# Mutations in a minibinder against FliT

The binder covered a largely helical surface of the Eubacteriales protein FliT, where arginines and lysines lay among hydrophobic side chains, bordered by a loop rich in glycine and aromatic residues. Nothing was measured: all structures and outcomes came from computational prediction.

Target sequence: MNWVSLVDALNLTDQQIETIQQLQKNCFEQTGDLRDKLRDLMFDLRQYRLQKDPDQAQIDVKIKQINDLKSQLYEIKMQTREQMQSQLTTEQLAEMAKMRGFGKYGACGFSGFNGAN

Starting binder, 93 residues: SDEEEEEVEIFLKLFENGKGIFEIERYVMSKINNKETTEEELERLLRILKALERRLEKANDKEAKEDIENLIDAAEDELDHRFFKNMFSGKSR

In silico complex, binder last:
Amino acid sequence: MNWVSLVDALNLTDQQIETIQQLQKNCFEQTGDLRDKLRDLMFDLRQYRLQKDPDQAQIDVKIKQINDLKSQLYEIKMQTREQMQSQLTTEQLAEMAKMRGFGKYGACGFSGFNGAN
Amino acid sequence: SDEEEEEVEIFLKLFENGKGIFEIERYVMSKINNKETTEEELERLLRILKALERRLEKANDKEAKEDIENLIDAAEDELDHRFFKNMFSGKSR
């Protein structure tokens, strides 16, 4: 799939570009760090469960930590999406909704705007 | 595709062995972290993971489903990262 330059397709202003770039960078860095920690916690959880006599209290602590991280990831992604979309005019949002494939990946971007699924 | 469905069945059999998630996680993360992995390959991997997630949900294996959800999130984030990197490549020199 060929990537479409959102800047050219939506005729983004310099201020919109700068703000969107910063929002994406912040989201990507925050989610990357949290995903790394999540992977470590899930690895630990699997190791605790493989022990001959697993300590359920330790398992429960890890499960809570995992769930807390998943909630943080979701909140960061949702807030970033809303902030990026708020940078666009009504006309730009309408044009973005017409773009095939845009929004298919929802992590740290404009995705979800055209995701009826 | 038939290849994707065969791979889903392979992953499901790995869960029956009790340690299959380590093999799946290693494989998936190696693809995500490899810059030579194409967007098409990542999209194929994502379809396989989502099909696997649905199978695990129907089997009521919540722990394995949660593990697969984390891998789905990682693959989606990598695809999003590449989208933004490509989006600004002509403007941020």

Each mutant was compared with the baseline, the best design up to that point. Mutations refer to the binder, and target residues are labelled FliT.

## Phe88Val

Predicted binding for Phe88Val seemed level with the baseline. This loop phenylalanine had rested against FliT Gln21, whereas valine found no lasting partner and the binder shifted. The contact appeared dispensable, but the starting design was kept.

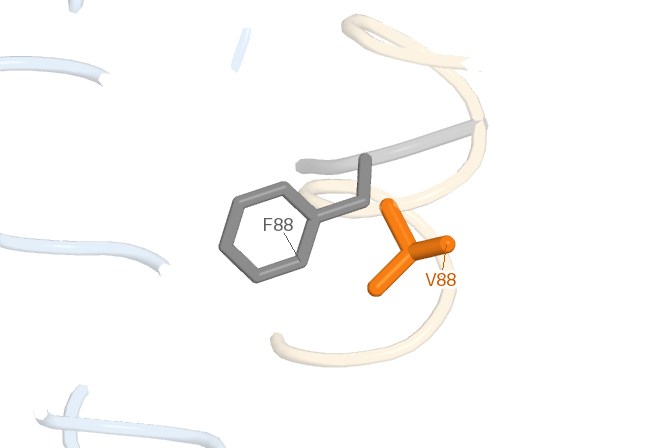
Phe88Val, with the old binder superimposed on the new pose and no FliT residue near enough to draw; close-ups show old side chains in gray, new ones in orange and FliT residues in blue. In every panel, a dashed line is a polar contact in that particular model; the discussion ignores those that don't recur across predictions.

## Asp67Tyr

The binder bearing Asp67Tyr was predicted to engage FliT as tightly as the baseline. This helix 4 position traded a salt bridge with FliT Arg46 for packing against FliT Leu45 and Arg49, apparently an even exchange. Asp67 was retained.

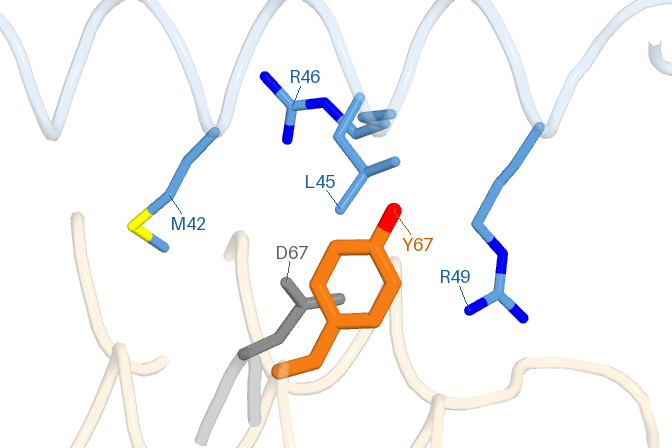
Asp67Tyr with FliT Met42, Leu45, Arg46 and Arg49.

## Asp77Arg

Introducing Asp77Arg brought a decline in modelled binding. Asp77, in helix 4, had paired with FliT Lys77 and lain against FliT Arg35 and Ala107. The mutant could not be placed reliably, plausibly because a positive charge now faced two others, and was discarded.

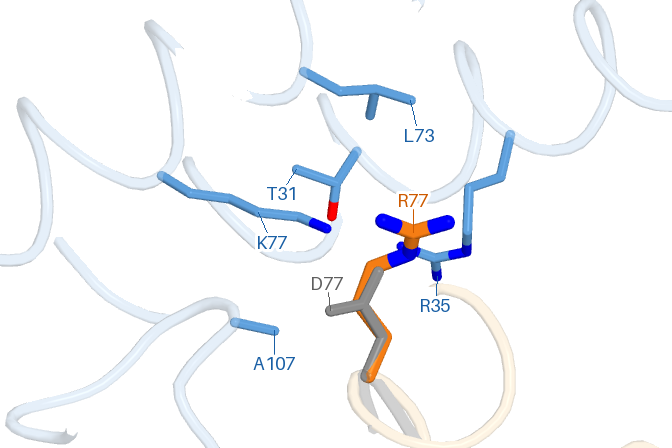
Asp77Arg, superimposed on the earlier pose, with FliT Thr31, Arg35, Leu73, Lys77 and Ala107.

## Asn70Leu

As a result of Asn70Leu, predicted affinity increased greatly. In helix 4, asparagine had touched FliT Met42; leucine instead nestled against FliT Leu38, Arg35 and Arg39, probably suiting both the leucine and the arginines' hydrocarbon stems. As the binder shifted, its Asp73 gained a salt bridge with FliT Arg35 and its Leu46 reached FliT Tyr105, while its Phe22 left FliT Leu50. This mutant became the baseline.

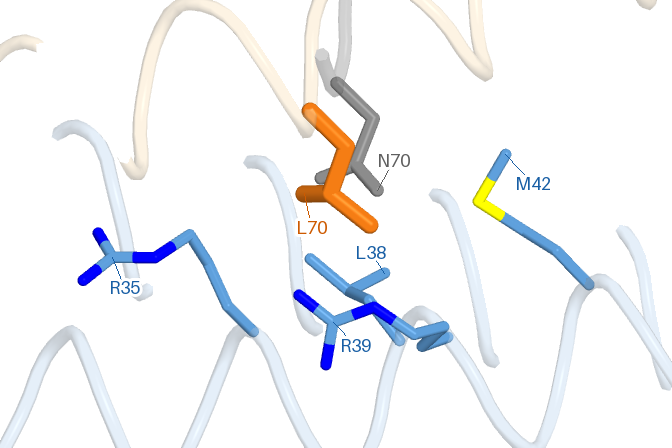
Asn70Leu with FliT Arg35, Leu38, Arg39 and Met42.

## Lys19His

For Lys19His, computed binding was on par with the baseline. Neither side chain at this helix 2 position made persistent contact with FliT. Salt bridges appeared from binder Glu43 to FliT Lys104 and binder Asp77 to FliT Lys77, without evident benefit. Lys19 stayed.

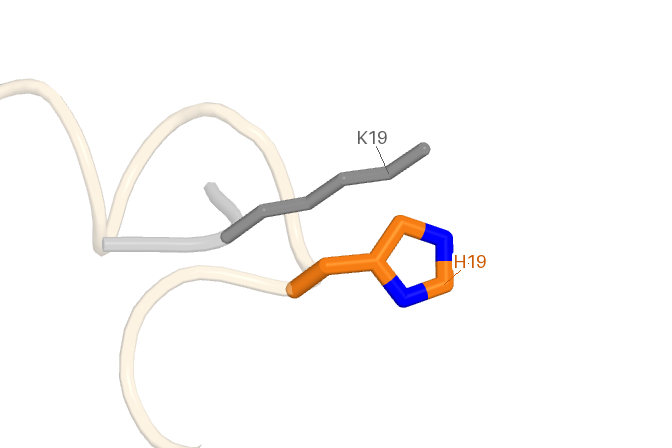
Lys19His, with no FliT residue near enough to draw.

## Glu63Val

Predicted binding for Glu63Val was far weaker than the baseline's. The helix 4 glutamate had bridged FliT Arg46 and Arg49, whereas valine only packed against FliT Leu45 and Arg49. The binder moved, its Leu70 losing FliT Arg35 and Arg39 and its Asp73 losing packing against FliT Arg35. Glu63, which was kept, may therefore help position the whole helix.

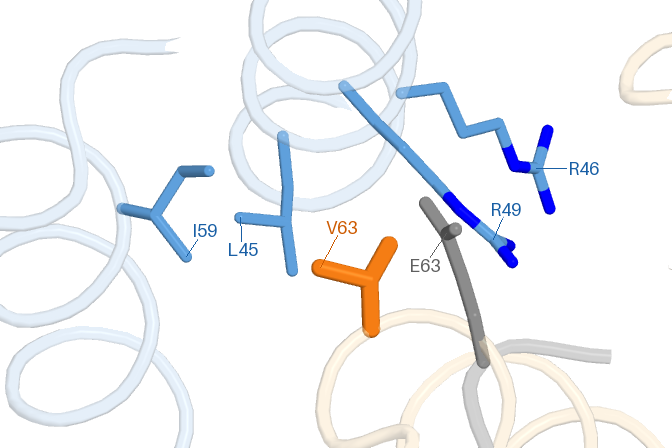
Glu63Val with FliT Leu45, Arg46, Arg49 and Ile59.

## Glu78Pro

The Glu78Pro binder was expected to engage FliT much less tightly than the baseline and was dropped. Glu78 had only grazed FliT Phe28, yet the mutant had no dependable placement. Proline lacks a backbone amide hydrogen and probably disrupted helix 4.

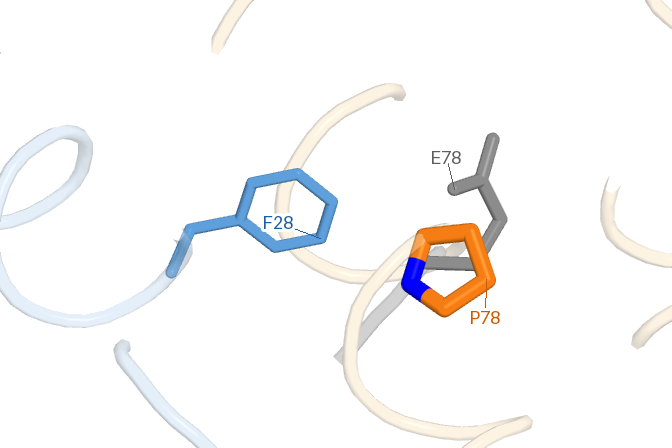
Glu78Pro, superimposed on the earlier pose, with FliT Phe28.

## Met87Tyr

Introducing Met87Tyr produced no shift in predicted binding. Tyrosine preserved this loop position's contact with FliT Trp3 and added FliT Ile17, while binder Asp80 gained a hydrogen bond to the FliT Gly106 backbone. These additions brought no apparent advantage, and Met87 remained.

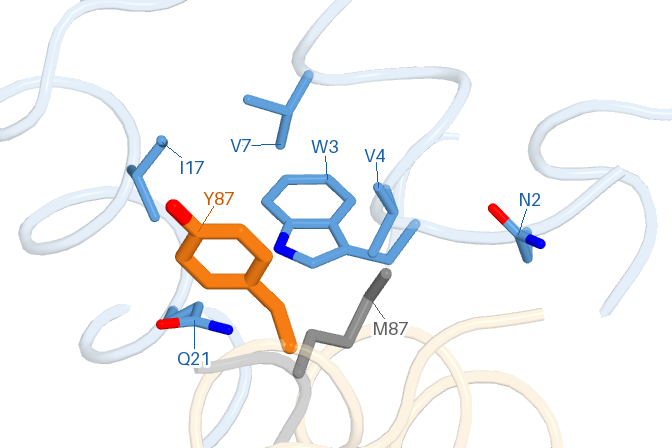
Met87Tyr with FliT Asn2, Trp3, Val4, Val7, Ile17 and Gln21.

## Glu76Leu

With Glu76Leu, modelled affinity fell sharply. The helix 4 glutamate had lain against FliT Tyr105, and the mutant's position on FliT was uncertain. That one contact did not explain so large a loss. Glu76 was kept.

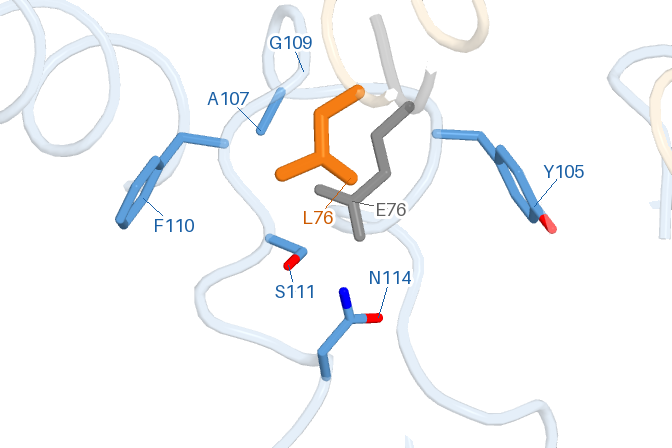
Glu76Leu with FliT Tyr105, Ala107, Gly109, Phe110, Ser111 and Asn114.

## Phe22Asp + Phe88Val

For Phe22Asp + Phe88Val, computed binding was stronger than the baseline's. Phe22, in helix 2, no longer had a stable partner; aspartate formed a salt bridge with FliT Arg46 and packed against FliT Phe43. Val88 gave up contacts with FliT Ile17 and Gln21. Its earlier neutrality pointed to Asp22 as the likelier contributor, although neither mutation was tested alone on this baseline. Both were carried forward.

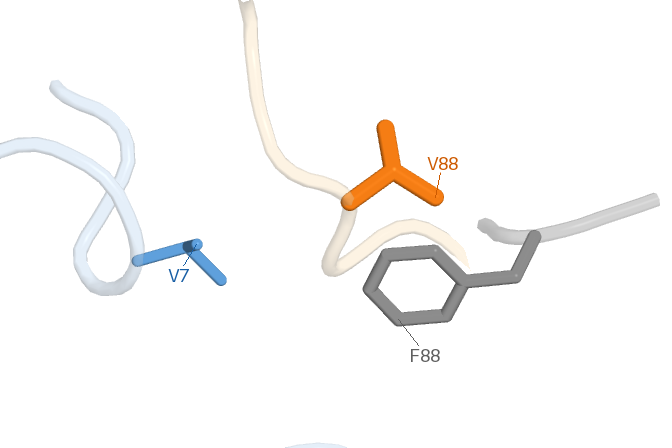
Phe88Val, with the old binder superimposed on the new pose, and FliT Val7.

## Glu66Trp + Asp77Tyr

Predicted binding for Glu66Trp + Asp77Tyr was far below the baseline. In helix 4, Trp66 replaced a salt bridge to FliT Lys70 with packing against FliT Ile63. Tyr77 still touched FliT Phe28 and Arg35 but lost aspartate's salt bridges to FliT Arg35 and Lys77 and its hydrogen bond to FliT Thr31. The binder also shifted. Either lost charge could have been responsible, and neither mutation was retained.

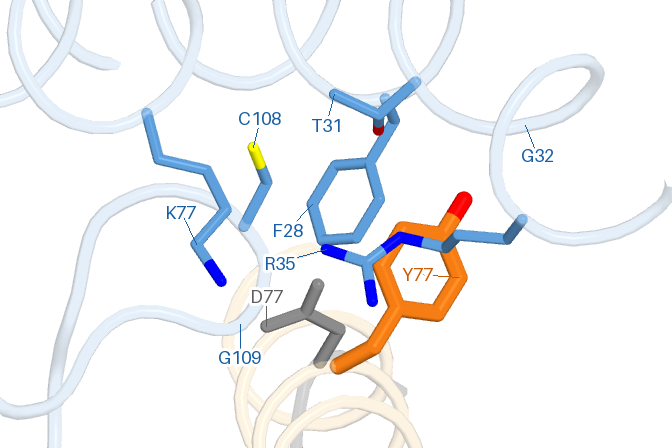
Asp77Tyr with FliT Phe28, Thr31, Gly32, Arg35, Lys77, Cys108 and Gly109.

## Glu78Gln + Asp80Gly

The binder bearing Glu78Gln + Asp80Gly was predicted to bind as tightly as the baseline, which stood. Gln78 skimmed FliT Phe28 as glutamate had, suggesting that proline's earlier effect came from the backbone rather than lost charge. Further along helix 4, Gly80 exchanged packing against FliT Tyr105 and Gly106 for a hydrogen bond between its backbone and that of FliT Tyr105.

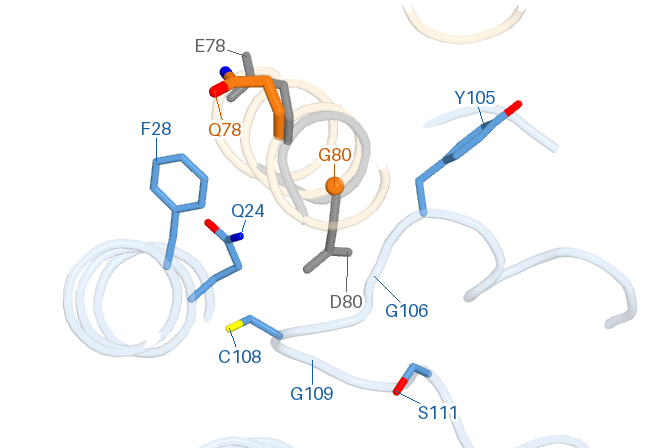
Glu78Gln + Asp80Gly with FliT Gln24, Phe28, Tyr105, Gly106, Cys108, Gly109 and Ser111.

## Asp73Ser

Introducing Asp73Ser caused a steep decline in modelled binding. The helix 4 aspartate had bridged FliT Arg35 and Lys77, while serine managed only a hydrogen bond to the lysine. Binder Glu25 also switched from FliT Arg46 to Arg39. A neutral hydroxyl seemed a poor substitute for a carboxylate between two positive charges, and Asp73 stayed.

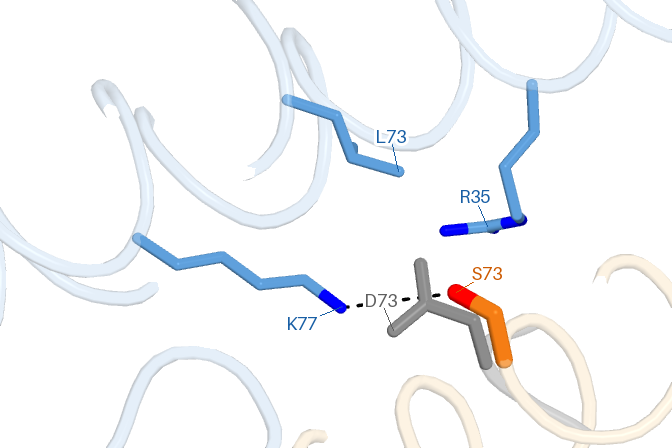
Asp73Ser with FliT Arg35, Leu73 and Lys77.

## Asp77Val

As a result of Asp77Val, predicted affinity decreased greatly, and the mutant was set aside. No reliable placement emerged. Valine cannot reproduce aspartate's bonds to FliT Thr31, Arg35 and Lys77, so this single mutation suggested that losing them was costly even without an opposing charge.

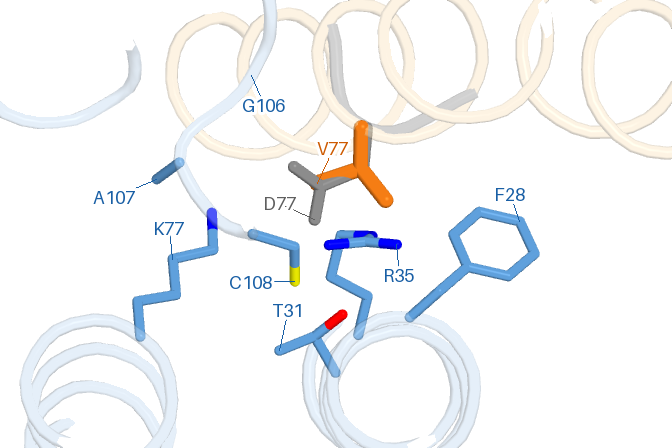
Asp77Val, superimposed on the earlier pose, with FliT Phe28, Thr31, Arg35, Lys77, Gly106, Ala107 and Cys108.

## Ile21Asp + Asn86Trp

For Ile21Asp + Asn86Trp, computed binding was weaker than the baseline's. In helix 2, Asp21 added a salt bridge to isoleucine's packing against FliT Arg46, but binder Asp22 and Glu25 lost theirs to that arginine. In helix 4, Trp86 packed against FliT Trp3, which asparagine had only brushed. The acids may have competed for one partner, though the two mutations were not separated. Neither was kept.

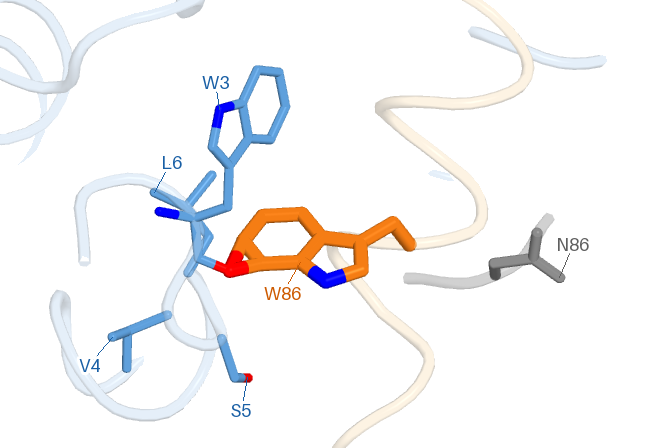
Asn86Trp with FliT Trp3, Val4, Ser5 and Leu6.

## Asp77Phe + Ser89Lys

Predicted binding for Asp77Phe + Ser89Lys was much lower than for the baseline, and both were discarded. Phe77 lay against FliT Phe28, Arg35 and Ala107 without aspartate's polar bonds, and binder Glu66 lost its bridge to FliT Lys70. Loop position 89 had no regular partner before or after. Given Asp77Val, losing the aspartate was the likelier cause, although Ser89Lys was not tested alone.

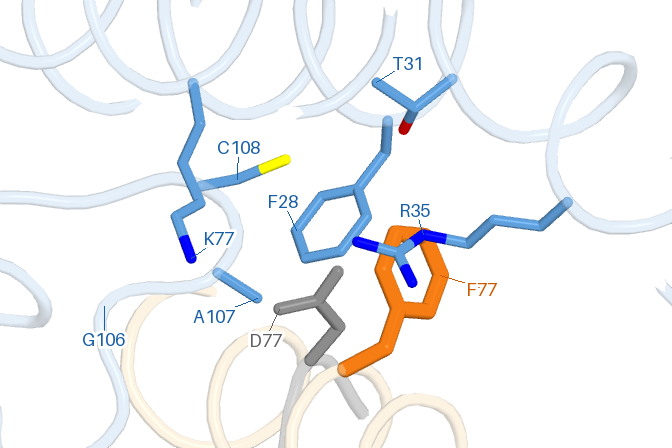
Asp77Phe with FliT Phe28, Thr31, Arg35, Lys77, Gly106, Ala107 and Cys108.

## Final design and target preferences

The best design carried Phe22Asp + Asn70Leu + Phe88Val. It was predicted to bind far better than the starting design, with a confidently modelled interface.

Final binder: SDEEEEEVEIFLKLFENGKGIDEIERYVMSKINNKETTEEELERLLRILKALERRLEKANDKEAKEDIELLIDAAEDELDHRFFKNMVSGKSR

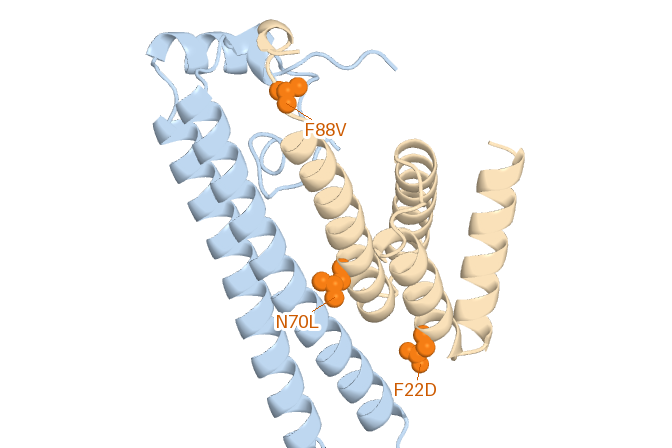
The final complex, with FliT in pale blue, the binder in pale orange and side chains differing from the start as orange spheres.

The predictions favored an intact helix 4 presenting acids to FliT's basic residues: Glu63 to FliT Arg49, and Asp73 and Asp77 to FliT Arg35 and Lys77. Between them, position 70 favored a hydrophobic leucine against FliT Leu38 and the flanking arginines. An aspartate at 22, facing FliT Arg46, and a glutamate at 66, facing FliT Lys70, had support only from paired mutations. Binder Phe83 and Phe84 covered a hydrophobic patch including FliT Trp3, Ile20, Phe102 and Phe110, but were never varied.

Positions 19, 67, 80, 87 and 88 tolerated the substitutions tried. The predictions argued against replacing the acids at 63, 73, 76 or 77, placing proline in helix 4 and, more tentatively, crowding another acid around FliT Arg46.